# Recognition of the cyanophage Pam3 plug protein gp18 by an antibody Fv

The target was the cyanophage baseplate Pam3 plug gp18 domain-containing protein.

Target sequence: MNVFTITDHADQQFGTIINGSRVSLRLRYNPSNDRWSFDLSLDDKPVLQGRRVVTGIDLLAPFEFGIGVMFAAAVKPGSVPDRDALPEGNVRFYHATQEEVDAAISA

Starting Fv, with VH and VL each numbered sequentially: VH: QVQLVQSGAEVKKPGASVKVSCKAFGYTFTDDYIHWVRQAPGQGLEWVGWIDPEDGDTRYAQKFQGRVTMTRDTSISTAYMELSRLRSDDTAVYYCARTRIIFPTVFDSWGQGTMVTVSS VL: DIQMTQSPSSVSASVGDRVTIACQASQYIDIYVNWYQQRPGKAPQLLIYAASRLYSGVPSRFSGSGSGTDFTLTINSLQPEDFATYYCQQLGSSTLTFGGGTKLEIK

Here is the predicted structure of the unmutated complex.
Amino acid sequence: MNVFTITDHADQQFGTIINGSRVSLRLRYNPSNDRWSFDLSLDDKPVLQGRRVVTGIDLLAPFEFGIGVMFAAAVKPGSVPDRDALPEGNVRFYHATQEEVDAAISA
Amino acid sequence: QVQLVQSGAEVKKPGASVKVSCKAFGYTFTDDYIHWVRQAPGQGLEWVGWIDPEDGDTRYAQKFQGRVTMTRDTSISTAYMELSRLRSDDTAVYYCARTRIIFPTVFDSWGQGTMVTVSS
Amino acid sequence: DIQMTQSPSSVSASVGDRVTIACQASQYIDIYVNWYQQRPGKAPQLLIYAASRLYSGVPSRFSGSGSGTDFTLTINSLQPEDFATYYCQQLGSSTLTFGGGTKLEIK
């Protein structure tokens, strides 16, 4: 599993390569609800905008992009993905293959 | 398979302390949090706190702060909860439960419970 | 601590009925609610996580819904094994409080 490095900036962008595709994320904090959202681009084409970060679910599942699973997890029980939790690492944002997720759930 | 096995029932007088153990089987003890939850007879569930067995970090419900101490011994995969200055309203079944830290936060495995009776 | 107000405290129903149990949080907790079933003399068992996600091995007659402060557990077509006590739990804060429980009894 790969964990994204989240900086203490309310608007940040980073990228990676998954299955030969260039994957770009823009992570933005929304002060109105004290939560983060992300935009996703595949090979420089926007495919998802404004997906809210919540813990405990596969954030990509409804869309079937073929790049595995993206999810947030509370490192300490009860942590929520508010302004400070992601930069401080109390909530972590992951990319994993479906196989890695299945193994982690089965363990 | 994952299993949490707790120590046996205890009878205590008011003012005493009790220490309940929870031994983990079937997974790497230091990977997951152990929570303690109690249930007075005929009453609902009440969360007491958690311990991270890797580093011993703890969090307690406000109601128990100052009376509860959670510890662990990683060499025998065992978590402990100690409750001091017992009162009659501490009479309850005390459960340990595991949460996974990766995905999602759920109490997916519970111990069998330990009855603690506090009577004069 | 966040209070979880669960209603009703008990309900009588027959096999085949549909039952809805409600939980209200004293503060906004997004989707961070789990539901548990507890049979007499047994430890609780997880049914629903993240407000609406069915835990592995749980029958599809169980469903959850809600976000923010208002949550429901619905049991469609009750079976004899469903007569038990049900609890909601919030995981949206650093202390993980339970609802007061709903005892489901056979009519």
């Amino acid at each position: 599993m790969n964990v994204f490095t989240i900086t203490d900036h309310a608007d940040q962008q980073f990228g990676t390569i998954i299955n030969g595709s260039r994957v770009s994320l823009r992570l933005r904090y929304n002060p109105s609800n004290d939560r983060w959202s992300f935009d996703l681009s595949l090979d420089d084409k926007p495919v998802l905008q404004g997906r809210r970060v919540v813990t405990g679910i596969d954030l990509l599942a409804p869309f079937e992009f073929g790049i595995g699973v993206m999810f947030a997890a509370a490192v300490k029980p009860g942590s929520v993905p508010d302004r400070d939790a992601l930069p401080e690492g109390n909530v972590r944002f992951y990319h994993a293959t479906q196989e890695e997720v299945d193994a982690a759930i089965s363990a | 398979q994952v299993q949490l096995v707790q120590s046996g029932a205890e009878v205590k007088k008011p003012g005493a302390s009790v220490k309940v153990s929870c031994k983990a089987f079937g997974y790497t003890f230091t990977d997951d949090y152990i929570h303690w939850v109690r249930q007075a007879p005929g009453q609902g569930l009440e969360w007491v706190g958690w311990i991270d067995p890797e580093d011993g970090d703890t969090r307690y419900a406000q109601k128990f702060q100052g009376r509860v101490t959670m510890t662990r011994d990683t060499s025998i995969s065992t978590a402990y909860m100690e409750l001091s200055r017992l009162r009659s309203d501490d009479t309850a079944v005390y459960y340990c439960a595991r949460t996974r830290i990766i995905f999602p936060t759920v109490f997916d495995s519970w111990g069998q419970g330990t009855m603690v009776t506090v009577s004069s | 601590d966040i209070q979880m107000t669960q209603s009703p405290s008990s309900v009588s129903a027959s096999v085949g009925d549909r039952v809805t149990i409600a939980c209200q949080a004293s503060q906004y907790i997004d989707i961070y609610v789990n539901w548990y079933q507890q049979r007499p003399g047994k430890a609780p068992q997880l049914l629903i996580y993240a407000a609406s996600r069915l835990y592995s091995g749980v029958p599809s007659r169980f469903s959850g819904s809600g976000s923010g402060t208002d949550f429901t557990l619905t049991i469609n077509s009750l079976q004899p094994e469903d007569f038990a006590t049900y609890y909601c739990q919030q995981l949206g804060s650093s202390t993980l409080t339970f609802g007061g429980g709903t005892k489901l009894e056979i009519k």

Every structure described here was a computed model, and every outcome was predicted from such models rather than measured.

## 1. VH T99→I

VH T99, in CDR-H3, only grazed target P77. With isoleucine in its place, the candidate greatly underperformed the starting design in silico and could not be placed reliably on the target. The larger side chain may have crowded the proline, or the lost hydroxyl may have supported the loop. The starting design remained the reference, the best design so far and the basis for each new candidate.

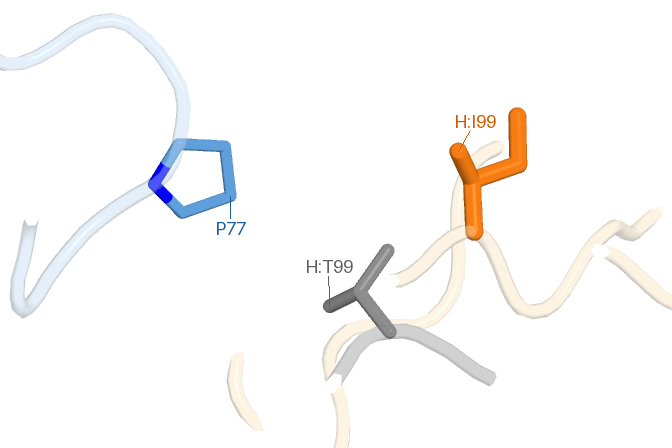
VH T99→I beside target P77, with the old side chain in gray, the new one in orange and the target in blue. Here and below, any dashes link polar atoms that lie close in one sampled model; the text goes by what most predictions agree on, which may be fewer bonds.

## 2. VL I31→Q

Glutamine replaced VL I31, a CDR-L1 residue that rested against target V54. The replacement was expected to hurt badly and was dropped. No dependable binding geometry emerged. Isoleucine and valine make a natural nonpolar pair, and a flexible, polar amide was probably a poor substitute.

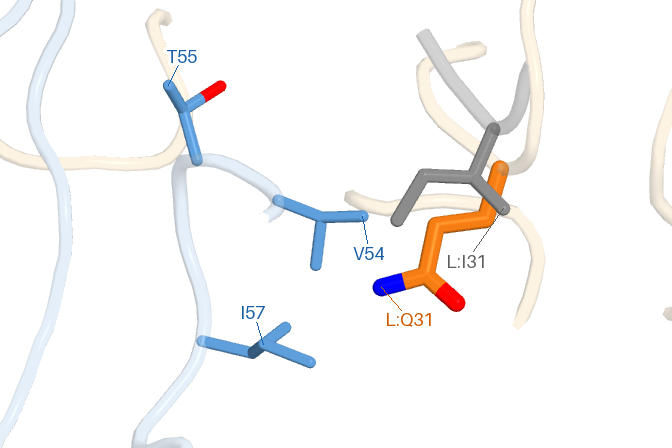
VL I31→Q, overlaid on the reference pose, with target V54, T55 and I57.

## 3. VH I101→L

VH I101 in CDR-H3, which brushed target A73, A74 and V75, was changed to its isomer leucine. The candidate performed about as well as the reference in silico and was not adopted. Leucine still skimmed target A74 and V75, and so light a contact apparently did not depend on where the side chain branched.

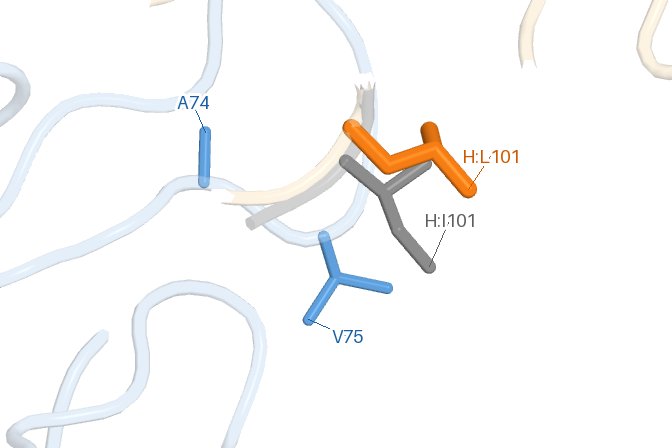
VH I101→L with target A74 and V75.

## 4. VH I102→L

The same exchange was made at neighboring VH I102, which lay against target F71. It was expected neither to help nor to hurt, and isoleucine stayed. Leucine met target M1 and Y94 instead, while VL L96 lost its contact with target P77. The new packing may have roughly compensated for the old.

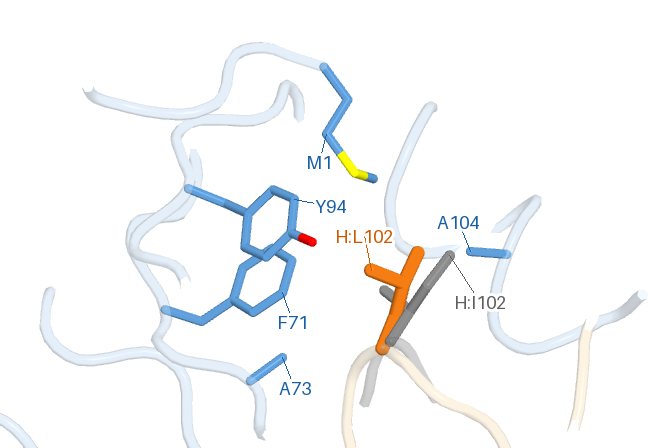
VH I102→L among target M1, F71, A73, Y94 and A104.

## 5. VH I102→V

VH I102, the partner of target F71, was next shortened to valine. This candidate underperformed in silico and was set aside. Valine still reached target F71, but adjacent VH F103 lost contact with target I105. Since leucine had been tolerated, the position seemed to need sufficient bulk more than a particular shape, perhaps to keep the loop seated.

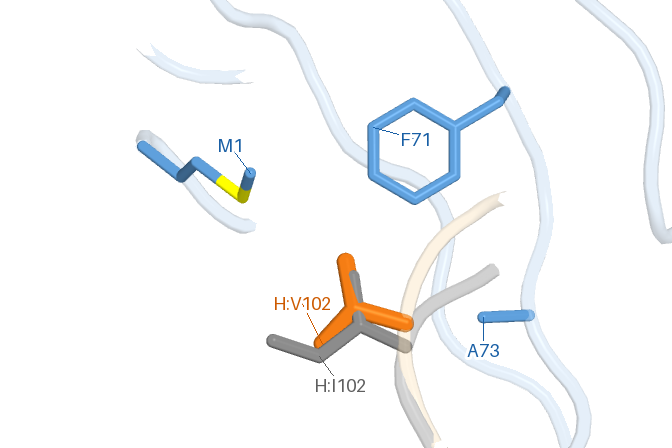
VH I102→V with target M1, F71 and A73.

## 6. VH W50→M

In CDR-H2, VH W50 lay against target K76 and P77. Methionine here was expected to hurt severely, so tryptophan was retained. The model no longer settled on a trustworthy complex. An indole offers a broad, rigid face to a proline ring and a lysine's hydrocarbon stem, which a slender methionine presumably could not reproduce.

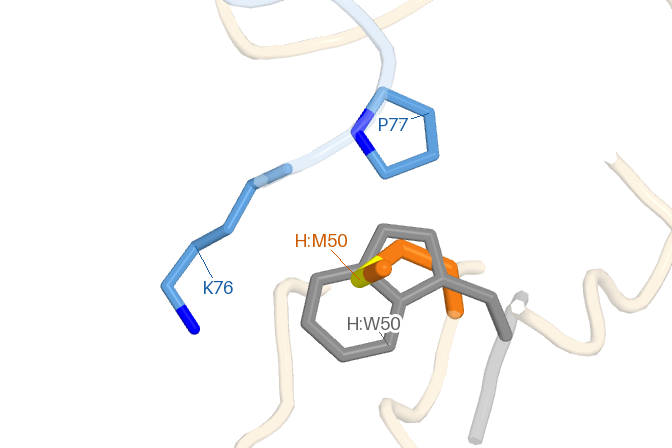
VH W50→M next to target K76 and P77.

## 7. VL Y32→G

VL Y32 in CDR-L1 hydrogen-bonded to the backbone of target T55 and made close contact with target T55 and V80. Glycine removed this side chain entirely. The candidate underperformed by a wide margin in silico and was rejected. Its position on the target became uncertain, plausibly because bond and packing vanished together, although a looser loop could also have contributed.

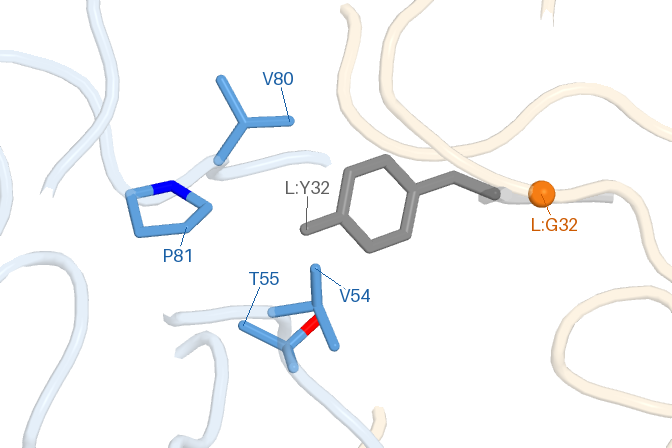
VL Y32→G, superimposed on the reference pose, with target V54, T55, V80 and P81.

## 8. VL Y32→R

Arginine then took the place of VL Y32 beside target T55 and V80. This replacement was expected to hurt greatly and was not kept. No reliable arrangement was predicted. Arginine is large and can donate hydrogen bonds, so those properties alone seemed insufficient. Its flexibility, or its charge near target R35, may have counted against it.

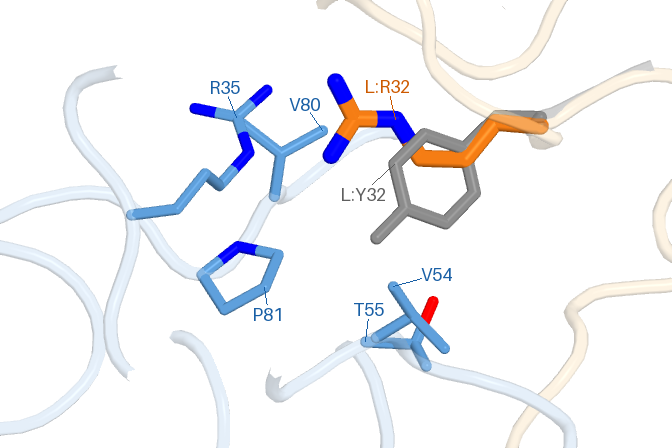
VL Y32→R, overlaid on the reference pose, with target R35, V54, T55, V80 and P81.

## 9. VL Y32→I

VL Y32, with its bond to target T55 and its contact with target V80, was also exchanged for isoleucine. In silico the candidate heavily underperformed the reference, which stood unchanged. Again the complex was poorly defined, suggesting that hydrophobicity was not enough. Together, the replacements pointed to a need for a flat ring tipped with a hydroxyl, though none separated the two features.

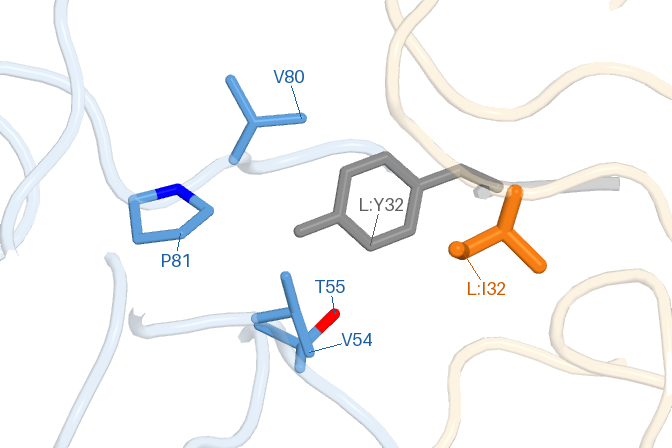
VL Y32→I, placed on the reference pose, with target V54, T55, V80 and P81.

## 10. VH W50→V

Valine was substituted for VH W50, the ring covering target K76 and P77. It was expected to hurt markedly and was discarded. As with methionine, no convincing binding mode remained. Neither a flexible nor a branched nonpolar side chain had stood in for tryptophan, implying that its size or aromatic face mattered.

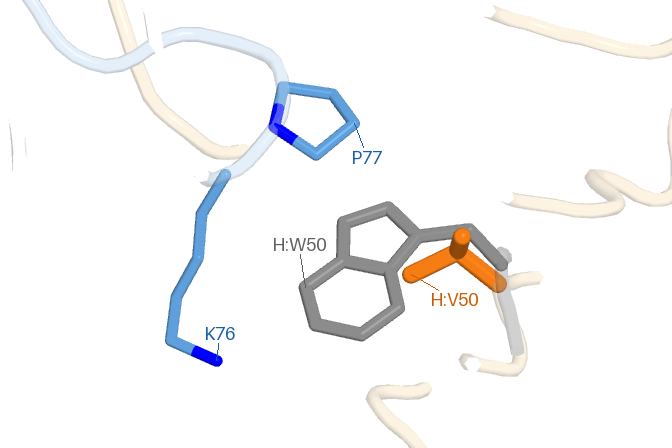
VH W50→V, superimposed on the reference pose, with target K76 and P77.

## 11. VH H35→Y

VH H35 in CDR-H1, another residue touching target P77, became tyrosine. The candidate underperformed drastically in silico, and histidine was kept. Its contacts could not be assigned with confidence. Several binder side chains already converged on this proline, so there was probably little room for a longer ring.

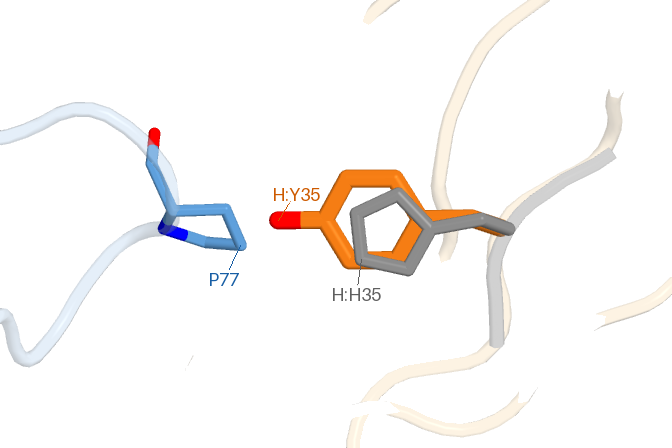
VH H35→Y, overlaid on the reference pose, with target P77.

## 12. VL S52→D

VL S52 in CDR-L2 had no persistent contact with the target and was replaced by aspartate. The candidate outperformed the starting design in silico and became the reference. Aspartate made no lasting contact either, so the contacts did not explain the gain. An effect on local charge or loop conformation was possible.

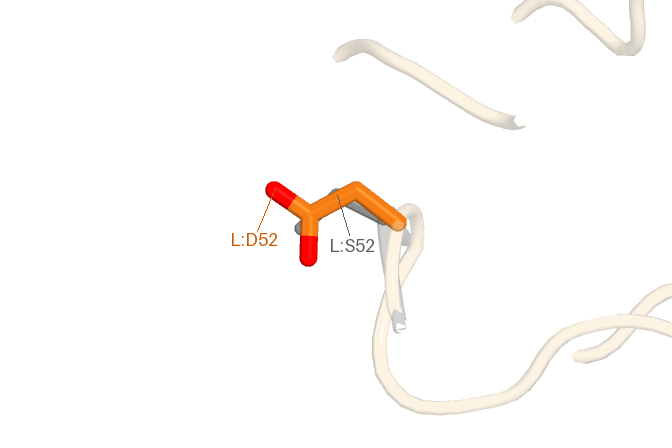
VL S52→D, with no target residue near enough to be shown.

## 13. VH Y33→F

VH Y33 in CDR-H1 hydrogen-bonded to the backbone of target V75 and leaned on target P77. Phenylalanine kept the ring and removed the hydroxyl. The replacement was expected to help and was carried forward with VL S52→D.

The new ring lay against target K76 and P77. Elsewhere, VH D52 and VH D55 formed salt bridges with target K76, and VH P104 met target I105. A buried hydroxyl must give up its bonds to water, so the original hydrogen bond may have been worth little, and its removal may have let the ring settle more favorably.

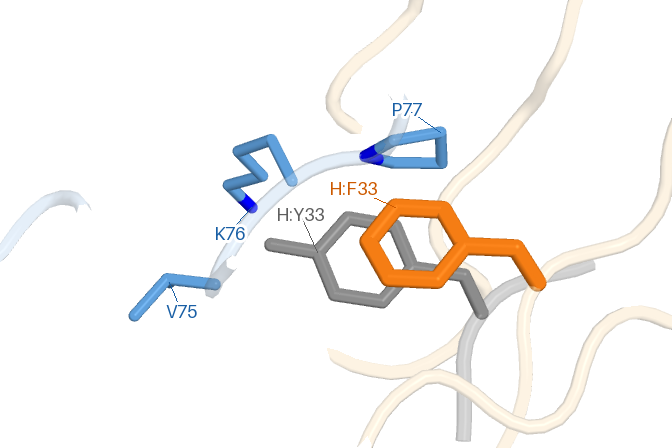
VH Y33→F with target V75, K76 and P77.

## 14. VH F103→G

In the reference, VH F103 of CDR-H3 spread across target G56, I57, D58, F71, V101 and I105. It was cut back to glycine. The resulting candidate outperformed the reference in silico and took its place.

Glycine only brushed target F71 and A73, but VH P104 moved from target I105 to target G56, and VH T105 regained target P77. The salt bridges from VH D52 and VH D55 to target K76 disappeared. Despite its many contacts, the phenyl ring may have held the loop away from a better fit, which the small, flexible glycine allowed.

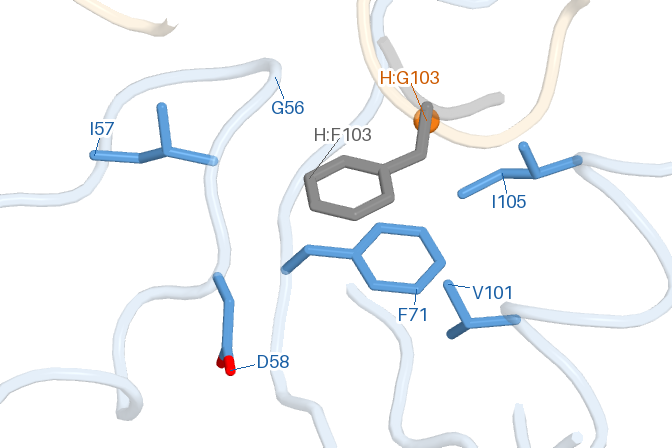
VH F103→G with target G56, I57, D58, F71, V101 and I105.

## 15. VL G92→K

Lysine was introduced at VL G92 in CDR-L3, which lightly touched target G78 and V80. The replacement was expected to hurt greatly and was not retained.

Lysine rested on target V80, VL Y28 hydrogen-bonded to target R35, and the salt bridges from VH D52 and VH D55 to target K76 returned. However, VH T105 and VL L96 both lost target P77. The side chain probably wedged the binder away from the proline, at a cost the added polar contacts did not repay.

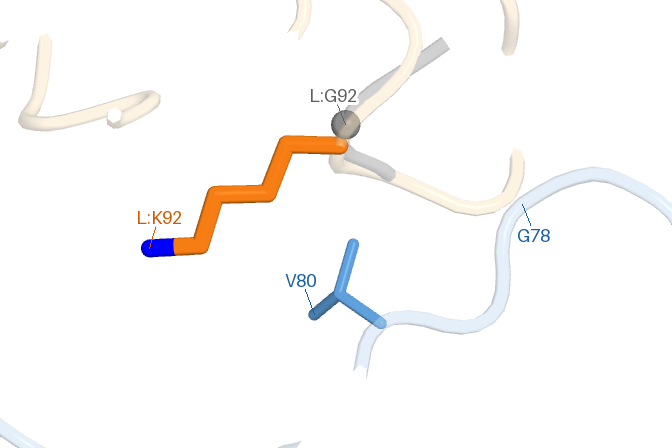
VL G92→K beside target G78 and V80.

## 16. VH D32→N

VH D32 in CDR-H1, which had no stable target partner, was neutralized to asparagine. In silico the candidate roughly matched the reference, and it was not taken forward. Asparagine likewise found no partner, and VH R100 lost its hydrogen bond to the backbone of target A104. Neither that bond nor the charge appeared decisive.

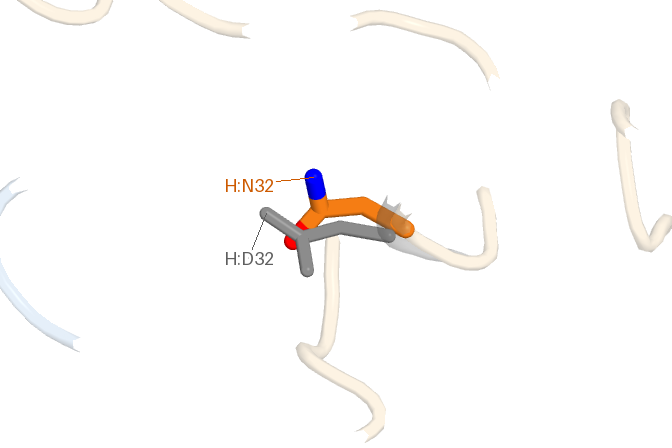
VH D32→N, with no target residue within drawing distance.

## 17. VL G92→F

VL G92, at the edge of target G78 and V80, was changed to phenylalanine. The candidate underperformed sharply in silico, leaving glycine in place. The ring reached target R35 and V80, but VH P104 lost target G56, and VH T105 and VL L96 again lost target P77. Because lysine and phenylalanine caused similar losses despite their different chemistry, bulk was the likely cause, although a backbone conformation favoring glycine was also possible.

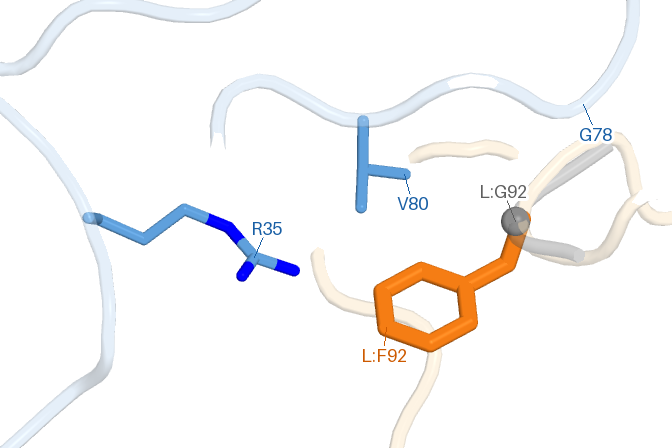
VL G92→F with target R35, G78 and V80.

## 18. VL A50→L

VL A50 in CDR-L2, in glancing contact with target I57, was enlarged to leucine. This was expected to make little difference, and the reference kept alanine. Leucine met target V54, while VL D30 gained packing and a salt bridge with target R35. Meanwhile VH T105 lost target P77, and VL Y32 lost its packing against target T55. The gains and losses seemingly canceled.

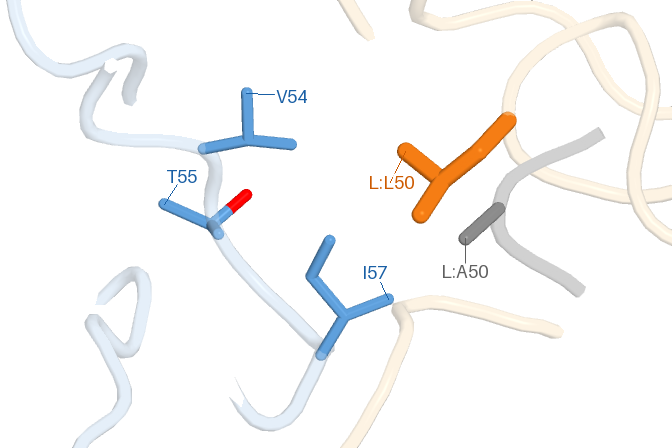
VL A50→L with target V54, T55 and I57.

## The resulting design

The best design overall carried VL S52→D, VH Y33→F and VH F103→G. It far outperformed the starting Fv in silico, and its interface was modeled with confidence.

Final sequence: VH: QVQLVQSGAEVKKPGASVKVSCKAFGYTFTDDFIHWVRQAPGQGLEWVGWIDPEDGDTRYAQKFQGRVTMTRDTSISTAYMELSRLRSDDTAVYYCARTRIIGPTVFDSWGQGTMVTVSS VL: DIQMTQSPSSVSASVGDRVTIACQASQYIDIYVNWYQQRPGKAPQLLIYAADRLYSGVPSRFSGSGSGTDFTLTINSLQPEDFATYYCQQLGSSTLTFGGGTKLEIK

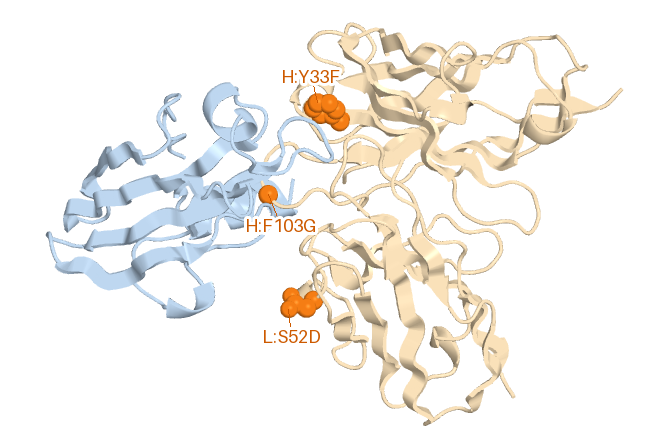
The whole final complex, with the target in pale blue, the binder in pale orange and the side chains that differ from the start as orange spheres.

## What the target asked of a binder

The predictions favored a snug enclosure of target P77 by VH F33, H35, W50 and T105 and VL L96, with VH D57 pairing with neighboring target K76. They preferred a broad aromatic face at VH 50 and phenylalanine over tyrosine at VH 33. Added bulk around this site, at VH 35, VH 99 or VL 92, was strongly disfavored.

Along target V54 to I57, the predictions favored nonpolar isoleucine at VL 31 and tyrosine at VL 32, which supplied both packing and a backbone hydrogen bond. VH P104 and VL R53 also touched this stretch, VL D30 paired with target R52, and VH R100 bonded to the backbone of target A104 and I105, but those binder positions were never varied.

In CDR-H3, isoleucine and leucine served about equally at VH 101 and VH 102, valine was disfavored at VH 102, and glycine was preferred to phenylalanine at VH 103. Aspartate was favored at VL 52 for reasons the contacts did not reveal. Overall, extra contacts were a poor guide to predicted binding, and the replacements to avoid were chiefly those that crowded or stripped the pocket around target P77, or gave up VL I31 or VL Y32.